Engineer: The target is an endonuclease domain-containing protein from Sphingomonas: MRRAMTEPENRLWLALRGRRLNGVKFARQVVVGPYIVDFCARTPRLAIEVDGDTHTDQSRDDRRTSALARMGYRVIRFANSDIMTNIDGVLHDIGVALAATPHPTLSPPGRGLSDDRP

The starting nanobody, numbered sequentially along its chain: QVQLVESGGGLVQAGGSLRLSCAASGFTSDVGSLHWYRQAPGKEREWVAAISLNGPSTHYADSVKGRFTISRDNAKNTVYLQMNSLKPEDTAVYYCNVRLFGRTGVLENYWGQGTQVTVSA

Computed backbone of the complex, before any changes:
């Protein structure tokens, strides 16, 4: 059973649902391994997390991000205040993430330090 | 370390123009976006515009569409905000903000110190 969305989560969902952002399908509260991700686009494997105003332990965030990356997911996090006061900037950033260079499972190895990363 | 330095602010009469610059250096990734924000006295910080660092994507707040243009000069590592048809309500401190995807896709968030824009009636 999914918990009720917070107001920032609802604001972001209304902007993402129905393929409203670049035609990409997002889902809410998606189970990925041991984690429940706030929003997820399965193709291109992008996870979006909405963090509350409480500070998150950097080490825990790093472990979660690394684990999701091993499952093929990139993670971006937004603060509640960014969503409530700056939804257009948040949507711009999500669009940039969606357009980012392909991950290693679909492309050849990069040529150098500035190329695509595995 | 990431460094962001804004410049180009000043006093201008309504209807006039200014061009703000954000010189950005020290990036560990070139995938991300640069945003302009502004904050008037006694008000919350307000998003103004954004540009992708490695692509053509730009977006604007409704209050500035058609008057402001964001652009990028990669040779100078600088993003500009051309502000035309300025109004007294555009008076604010303008901040640049860089958001980068790190190696693992984690969003890194950096702020400049701000530059004052004052538009007189």
């Amino acid at each position: 059973m999914r918990r009720a969305m917070t107001e920032p989560e609802n604001r972001l969902w209304l902007a993402l649902r129905g393929r409203r952002l670049n035609g990409v399908k997002f889902a809410r509260q998606v189970v990925v391994g041991p984690y429940i991700v706030d929003f997820c686009a399965r193709t291109p494997r992008l996870a979006i997390e909405v963090d509350g105003d409480t500070h998150t332990d950097q080490s825990r965030d790093d472990r979660r991000t690394s684990a999701l990356a091993r499952m093929g997911y990139r993670v971006i996090r937004f603060a509640n205040s960014d969503i409530m006061t700056n939804i257009d900037g948040v949507l711009h950033d999500i669009g940039v993430a969606l357009a980012a260079t392909p991950h290693p499972t679909l492309s050849p190895p990069g040529r150098g330090l500035s190329d695509d990363r595995p | 370390q990431v460094q962001l330095v804004e410049s180009g602010g000043g006093l201008v009469q309504a209807g006039g123009s200014l061009r703000l610059s954000c010189a950005a250096s020290g990036f560990t990734s070139d995938v991300g976006s640069l945003h302009w924000y502004r904050q008037a006295p006694g008000k919350e910080r307000e998003w103004v515009a954004a540009i992708s660092l490695n692509g053509p994507s730009t977006h604007y707040a409704d209050s500035v569409k058609g008057r402001f243009t964001i652009s990028r000069d990669n040779a100078k590592n600088t993003v500009y905000l051309q502000m035309n048809s300025l109004k007294p309500e555009d008076t604010a401190v303008y901040y640049c903000n860089v958001r980068l995807f790190g190696r693992t896709g984690v969003l890194e968030n950096y702020w400049g110190q701000g530059t004052q824009v004052t538009v007189s009636a």

Analyst: All structures and binding effects here are computed, not measured.

Engineer: The first step is L107V in the nanobody's CDR3, where Leu107 grazes target Val75 and Arg77. Does it improve the fit?

Analyst: No, predicted binding is about unchanged, so the starting sequence remains the working design. The pose shifts and the shorter valine rests against target Ile76, with no net benefit.

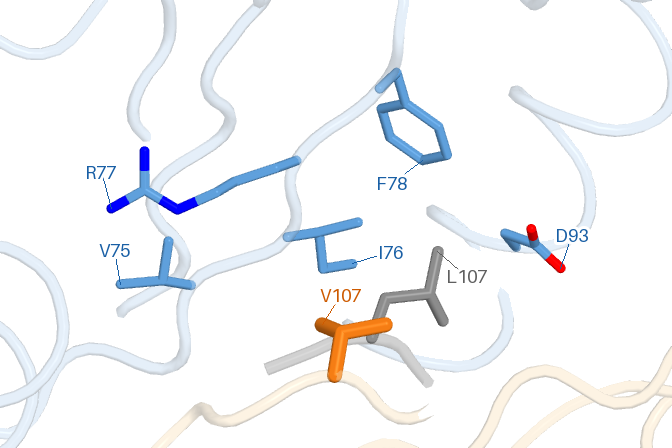
L107V near target Val75, Ile76 and Arg77, with the old side chain gray, the new one orange and target residues blue. Dashes in these pictures mark polar contacts in a single prediction; the discussion ignores those that don't recur across predictions.

Engineer: Ser57 and His59 in CDR2 respectively brush and hydrogen-bond target His92, while Arg99 in CDR3 forms a salt bridge with target Asp93. Hypothetically, would S57Y/H59L/R99S tighten or loosen the nanobody's hold on the target?

Analyst: It is predicted to loosen it, with no reliable pose. Losing both the hydrogen bond and the salt bridge is a plausible cause, but their effects can't be separated.

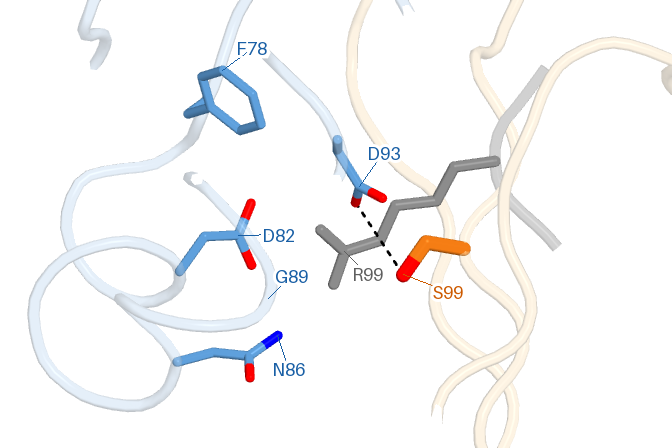
R99S near target Asp82, Asn86 and Asp93.

Engineer: Ser33 in CDR1 hydrogen-bonds target Asp93, while Ser52 skims target His92 and Val96, and Ser57 skims His92. Is complex formation favoured by S33Y/S52T/S57Q?

Analyst: It is predicted to be strongly disfavoured, and no trustworthy pose emerges. Three larger side chains may crowd this target helix.

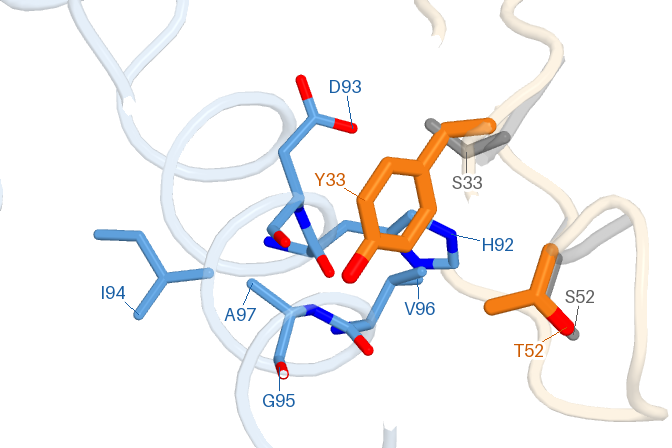
S33Y/S52T laid onto the earlier pose, near target His92, Asp93 and Val96.

Engineer: Val31 rests on target Ala100; Gly32 and Val106 lightly touch target Val96 and Thr65, respectively. Does V31S/G32T/V106Y improve complementarity?

Analyst: No, computed binding is much the same. Tyr106 hydrogen-bonds target Asp61 and lies against Arg77, but in the shifted pose the binder's Phe101 leaves target Val96 and Ala97. Gains and losses seem to cancel.

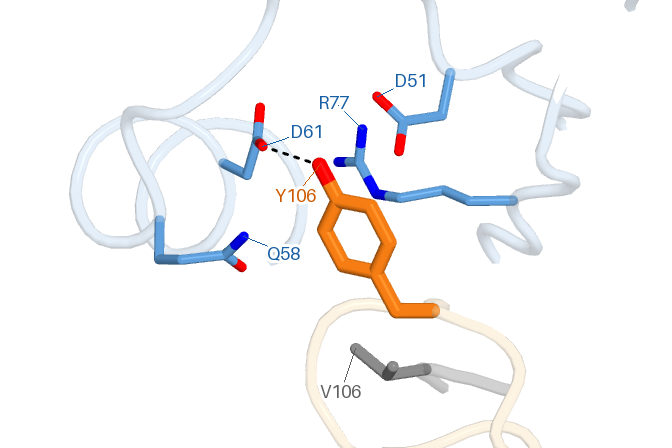
V106Y near target Asp61 and Arg77, with the old binder laid onto the new pose.

Engineer: Would R99I alone, replacing the arginine paired with target Asp93, help or hurt?

Analyst: It is predicted to hurt badly, leaving no credible pose. Isoleucine has neither arginine's charge nor its reach, so the salt bridge probably anchors the complex.

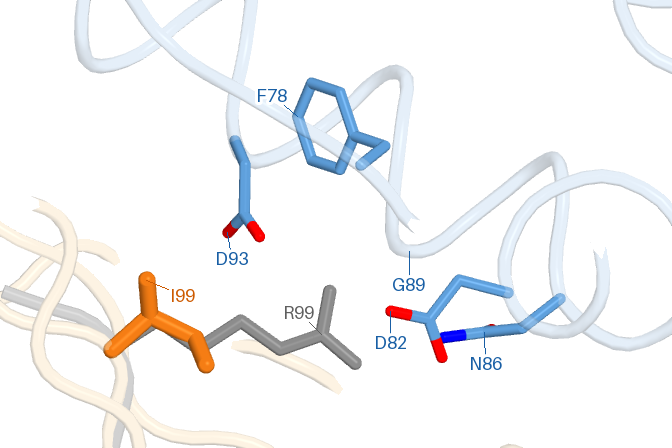
R99I laid onto the earlier pose, near target Asp82 and Asp93.

Engineer: Gly32 only just reaches target Val96. Is the complex favoured or disfavoured by G32F?

Analyst: Disfavoured in the prediction. The ring covers target Val96 and Ala97, but the pose moves and the binder's Phe101 loses Val96. The two aromatics may compete for one patch.

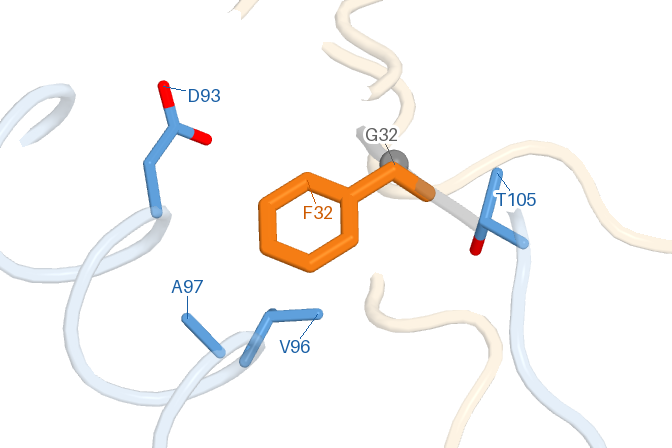
G32F near target Val96 and Ala97.

Engineer: Ser33 hydrogen-bonds target Asp93, while Ala50 sits against target His92 and Ser57 grazes it. Does S33V/A50G/S57T improve the interface?

Analyst: No, predicted binding worsens and the pose is unresolved. Valine lacks serine's hydroxyl and glycine lacks alanine's methyl; either loss could matter.

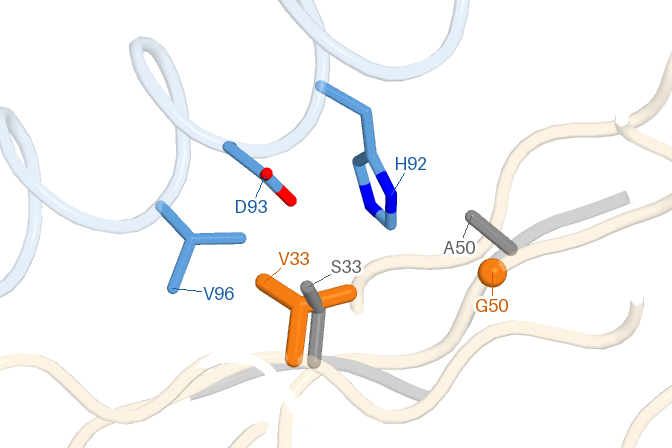
S33V/A50G near target His92, Asp93 and Val96.

Engineer: Arg103 in CDR3 has no stable target contact. Would R103E be better or worse?

Analyst: Neither, by prediction. Glutamate finds no steady partner either, which probably explains why charge reversal is tolerated in this pose.

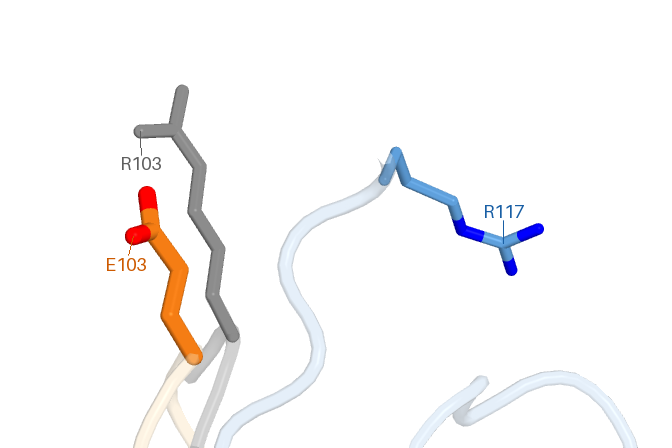
R103E with target Arg117.

Engineer: Thr104 and Val106 skim target Thr65, and Leu107 skims target Val75 and Arg77. Is complex formation favoured by T104A/V106P/L107V?

Analyst: Strongly favoured in the prediction, and this becomes the working design. The binder's Gly105 and Val107 form backbone hydrogen bonds with the backbone of target Arg77, and Val107 nestles against target Phe78. CDR3 appears to pair with a target strand, perhaps helped by proline's rigidity. L107V alone was neutral, so the gain seems to need at least one other mutation.

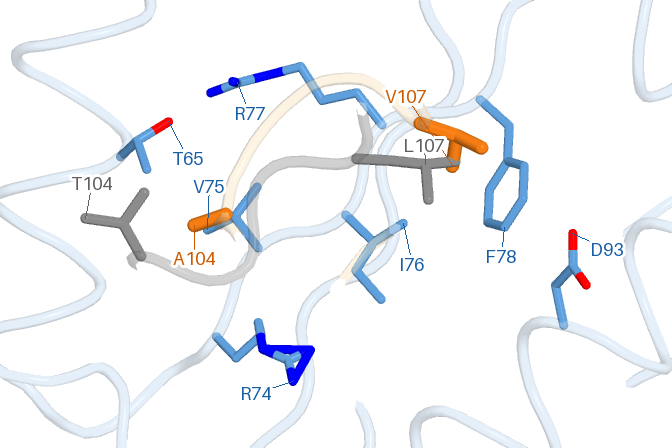
T104A/L107V near target Thr65, Arg77 and Phe78.

Engineer: Ser57 now brushes target His92 and Val96. Does S57Y improve the fit?

Analyst: No, predicted binding holds about level, so serine stays. The pose shifts and tyrosine reaches target Ala99, a contact that apparently adds little.

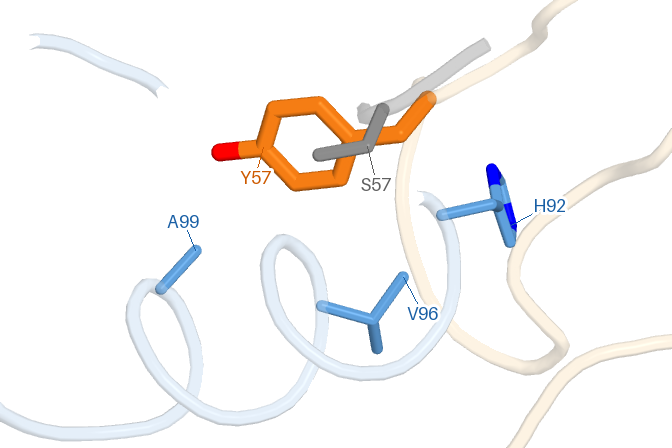
S57Y near target His92, Val96 and Ala99.

Engineer: Asn109 in CDR3 makes no lasting target contact. Would N109S help or hurt?

Analyst: It is predicted to help, and joins the working design. Serine has no steady contact either, so the contacts don't explain the gain.

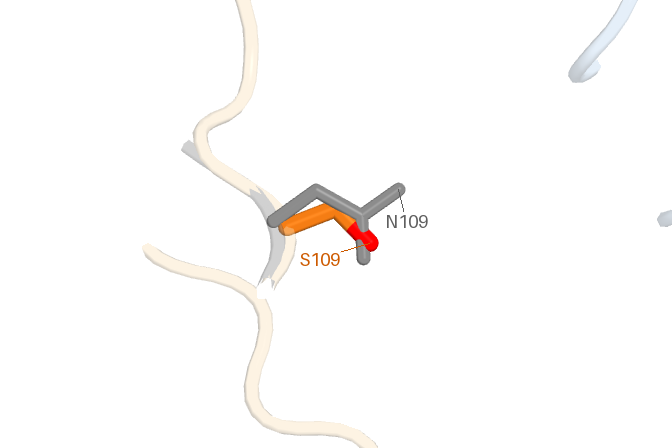
N109S, with no target residue close enough to be drawn.

Engineer: His59 hydrogen-bonds target His92. Is the complex favoured or disfavoured by H59P?

Analyst: Heavily disfavoured, as modelled. Proline touches target His92 but cannot hydrogen-bond through its side chain, and the binder's Gly105 loses its backbone bond to target Arg77. Proline may also distort the binder's own backbone.

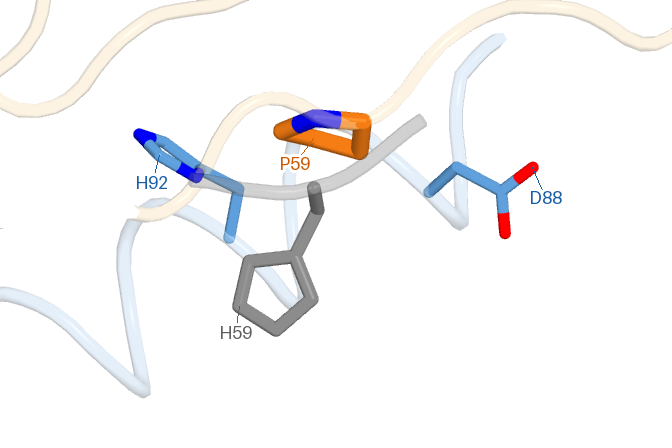
H59P near target Asp88 and His92.

Engineer: Val31 contacts target Ala100, Ile51 grazes target His92, and Ser52 lies against target Val96. Does V31E/I51V/S52Y improve complementarity?

Analyst: No, predicted binding worsens. Glu31 gains a salt bridge with target Arg74, and Tyr52 covers target Val96 and Ala100. But the pose shifts, and the binder's Ser33 and His59 lose their hydrogen bonds to target His92, which may outweigh those gains.

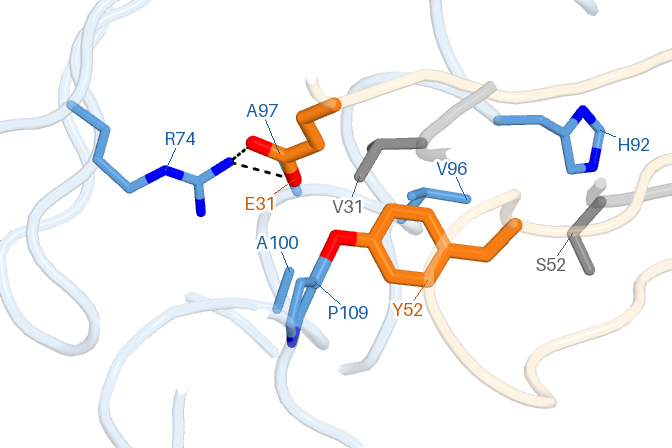
V31E/S52Y near target Arg74, Val96 and Ala100.

Engineer: Ala50 rests on target His92, Arg99 now bridges target Asp82 and Asp93, and Gly102's backbone hydrogen-bonds target Arg74. Would A50Y/R99F/G102T be better or worse?

Analyst: Far worse in the prediction, with no dependable pose. Phenylalanine cannot pair with the aspartates, which fits the R99I result, though the other mutations may contribute.

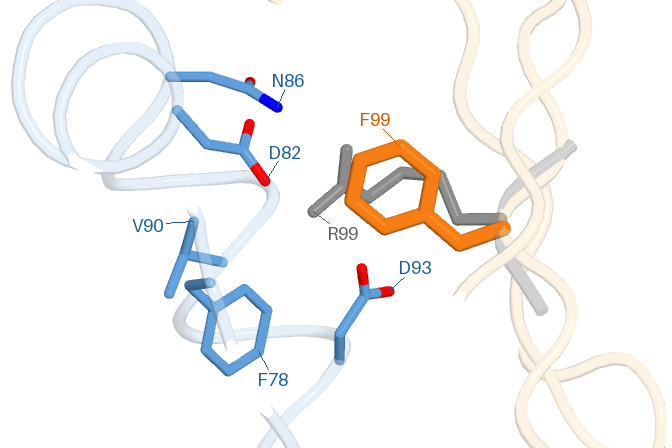
R99F laid onto the earlier pose, near target Asp82 and Asp93.

Engineer: Ile51 grazes target His92, Phe101 covers target Ile76, Asp93, Val96 and Ala97, and Gly102's backbone bonds to target Arg74. Is complex formation favoured by I51Q/F101W/G102K?

Analyst: The prediction favours it, making this the working design. In a shifted pose, Trp101 keeps those contacts and adds a hydrogen bond to target Asp93, while Gln51 has no steady partner and Lys102 skims target Arg77. Tryptophan's ring can both pack and donate a hydrogen bond, a plausible advantage, but its effect isn't isolated.

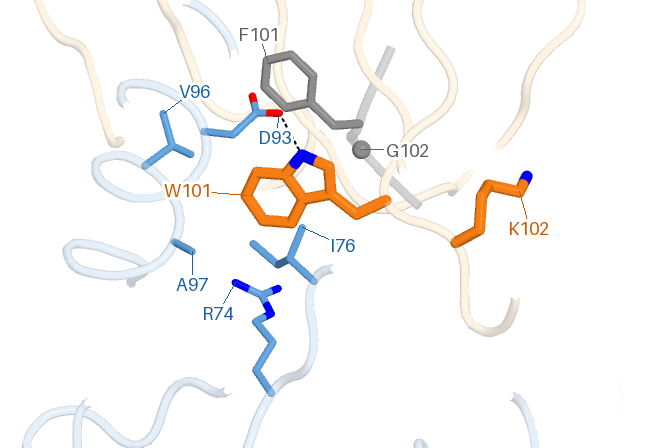
F101W/G102K near target Ile76, Asp93, Val96 and Ala97.

Engineer: Pro56 has no steady contact, and Arg99 bridges target Asp82 and Asp93. Arg103 now forms a salt bridge with target Asp62 and hydrogen bonds with target Thr65, Ser66 and Arg77. Does P56G/R99V/R103K improve the fit?

Analyst: No, predicted binding worsens sharply, with no convincing pose. Losing Arg99 is again the likeliest cause, though lysine may also fail to reproduce Arg103's side-chain bonds.

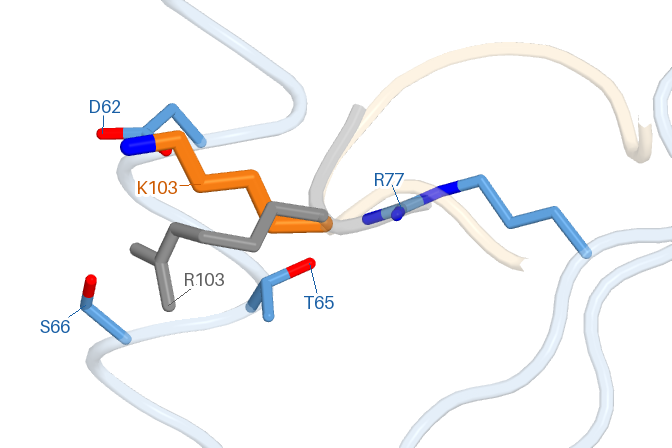
R103K laid onto the earlier pose, near target Asp62, Thr65, Ser66 and Arg77.

Engineer: Which design is best overall?

Analyst: The one carrying I51Q/F101W/G102K/T104A/V106P/L107V/N109S, which has a confidently modelled interface and is predicted to bind far better than the start: QVQLVESGGGLVQAGGSLRLSCAASGFTSDVGSLHWYRQAPGKEREWVAAQSLNGPSTHYADSVKGRFTISRDNAKNTVYLQMNSLKPEDTAVYYCNVRLWKRAGPVESYWGQGTQVTVSA

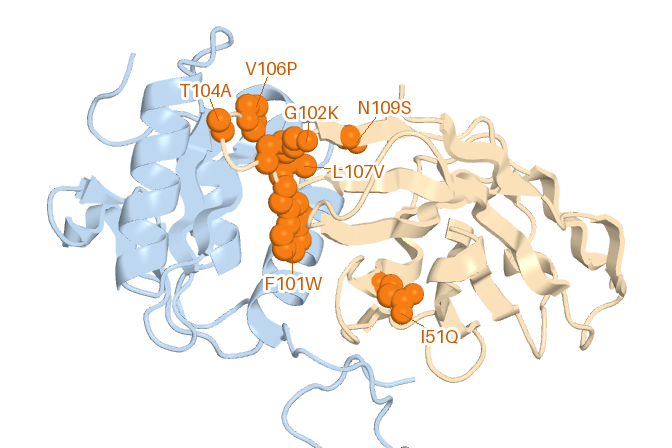
The final complex, with the target pale blue, the binder pale orange and side chains that differ from the start as orange spheres.

Engineer: What does this target want from a binder?

Analyst: The predictions favour arginine at binder position 99, pairing with target Asp82 and Asp93, with Ser33 and His35 also hydrogen-bonding Asp93. They favour a large aromatic at 101 over target Ile76, Val96 and Ala97, and framework Tyr37 and Trp47 against target Asn86 and His92, respectively. In CDR3, compact Ala104, Pro106 and Val107 accompany backbone pairing with target Arg77 and packing on Phe78, while Arg103, initially dispensable, ends up engaging target Asp62.

They argue against replacing Arg99 with an uncharged residue, or putting proline at 59 or phenylalanine at 32. More tentatively, they discourage bulk at 33, 50 and 52, which appears only in combined mutations.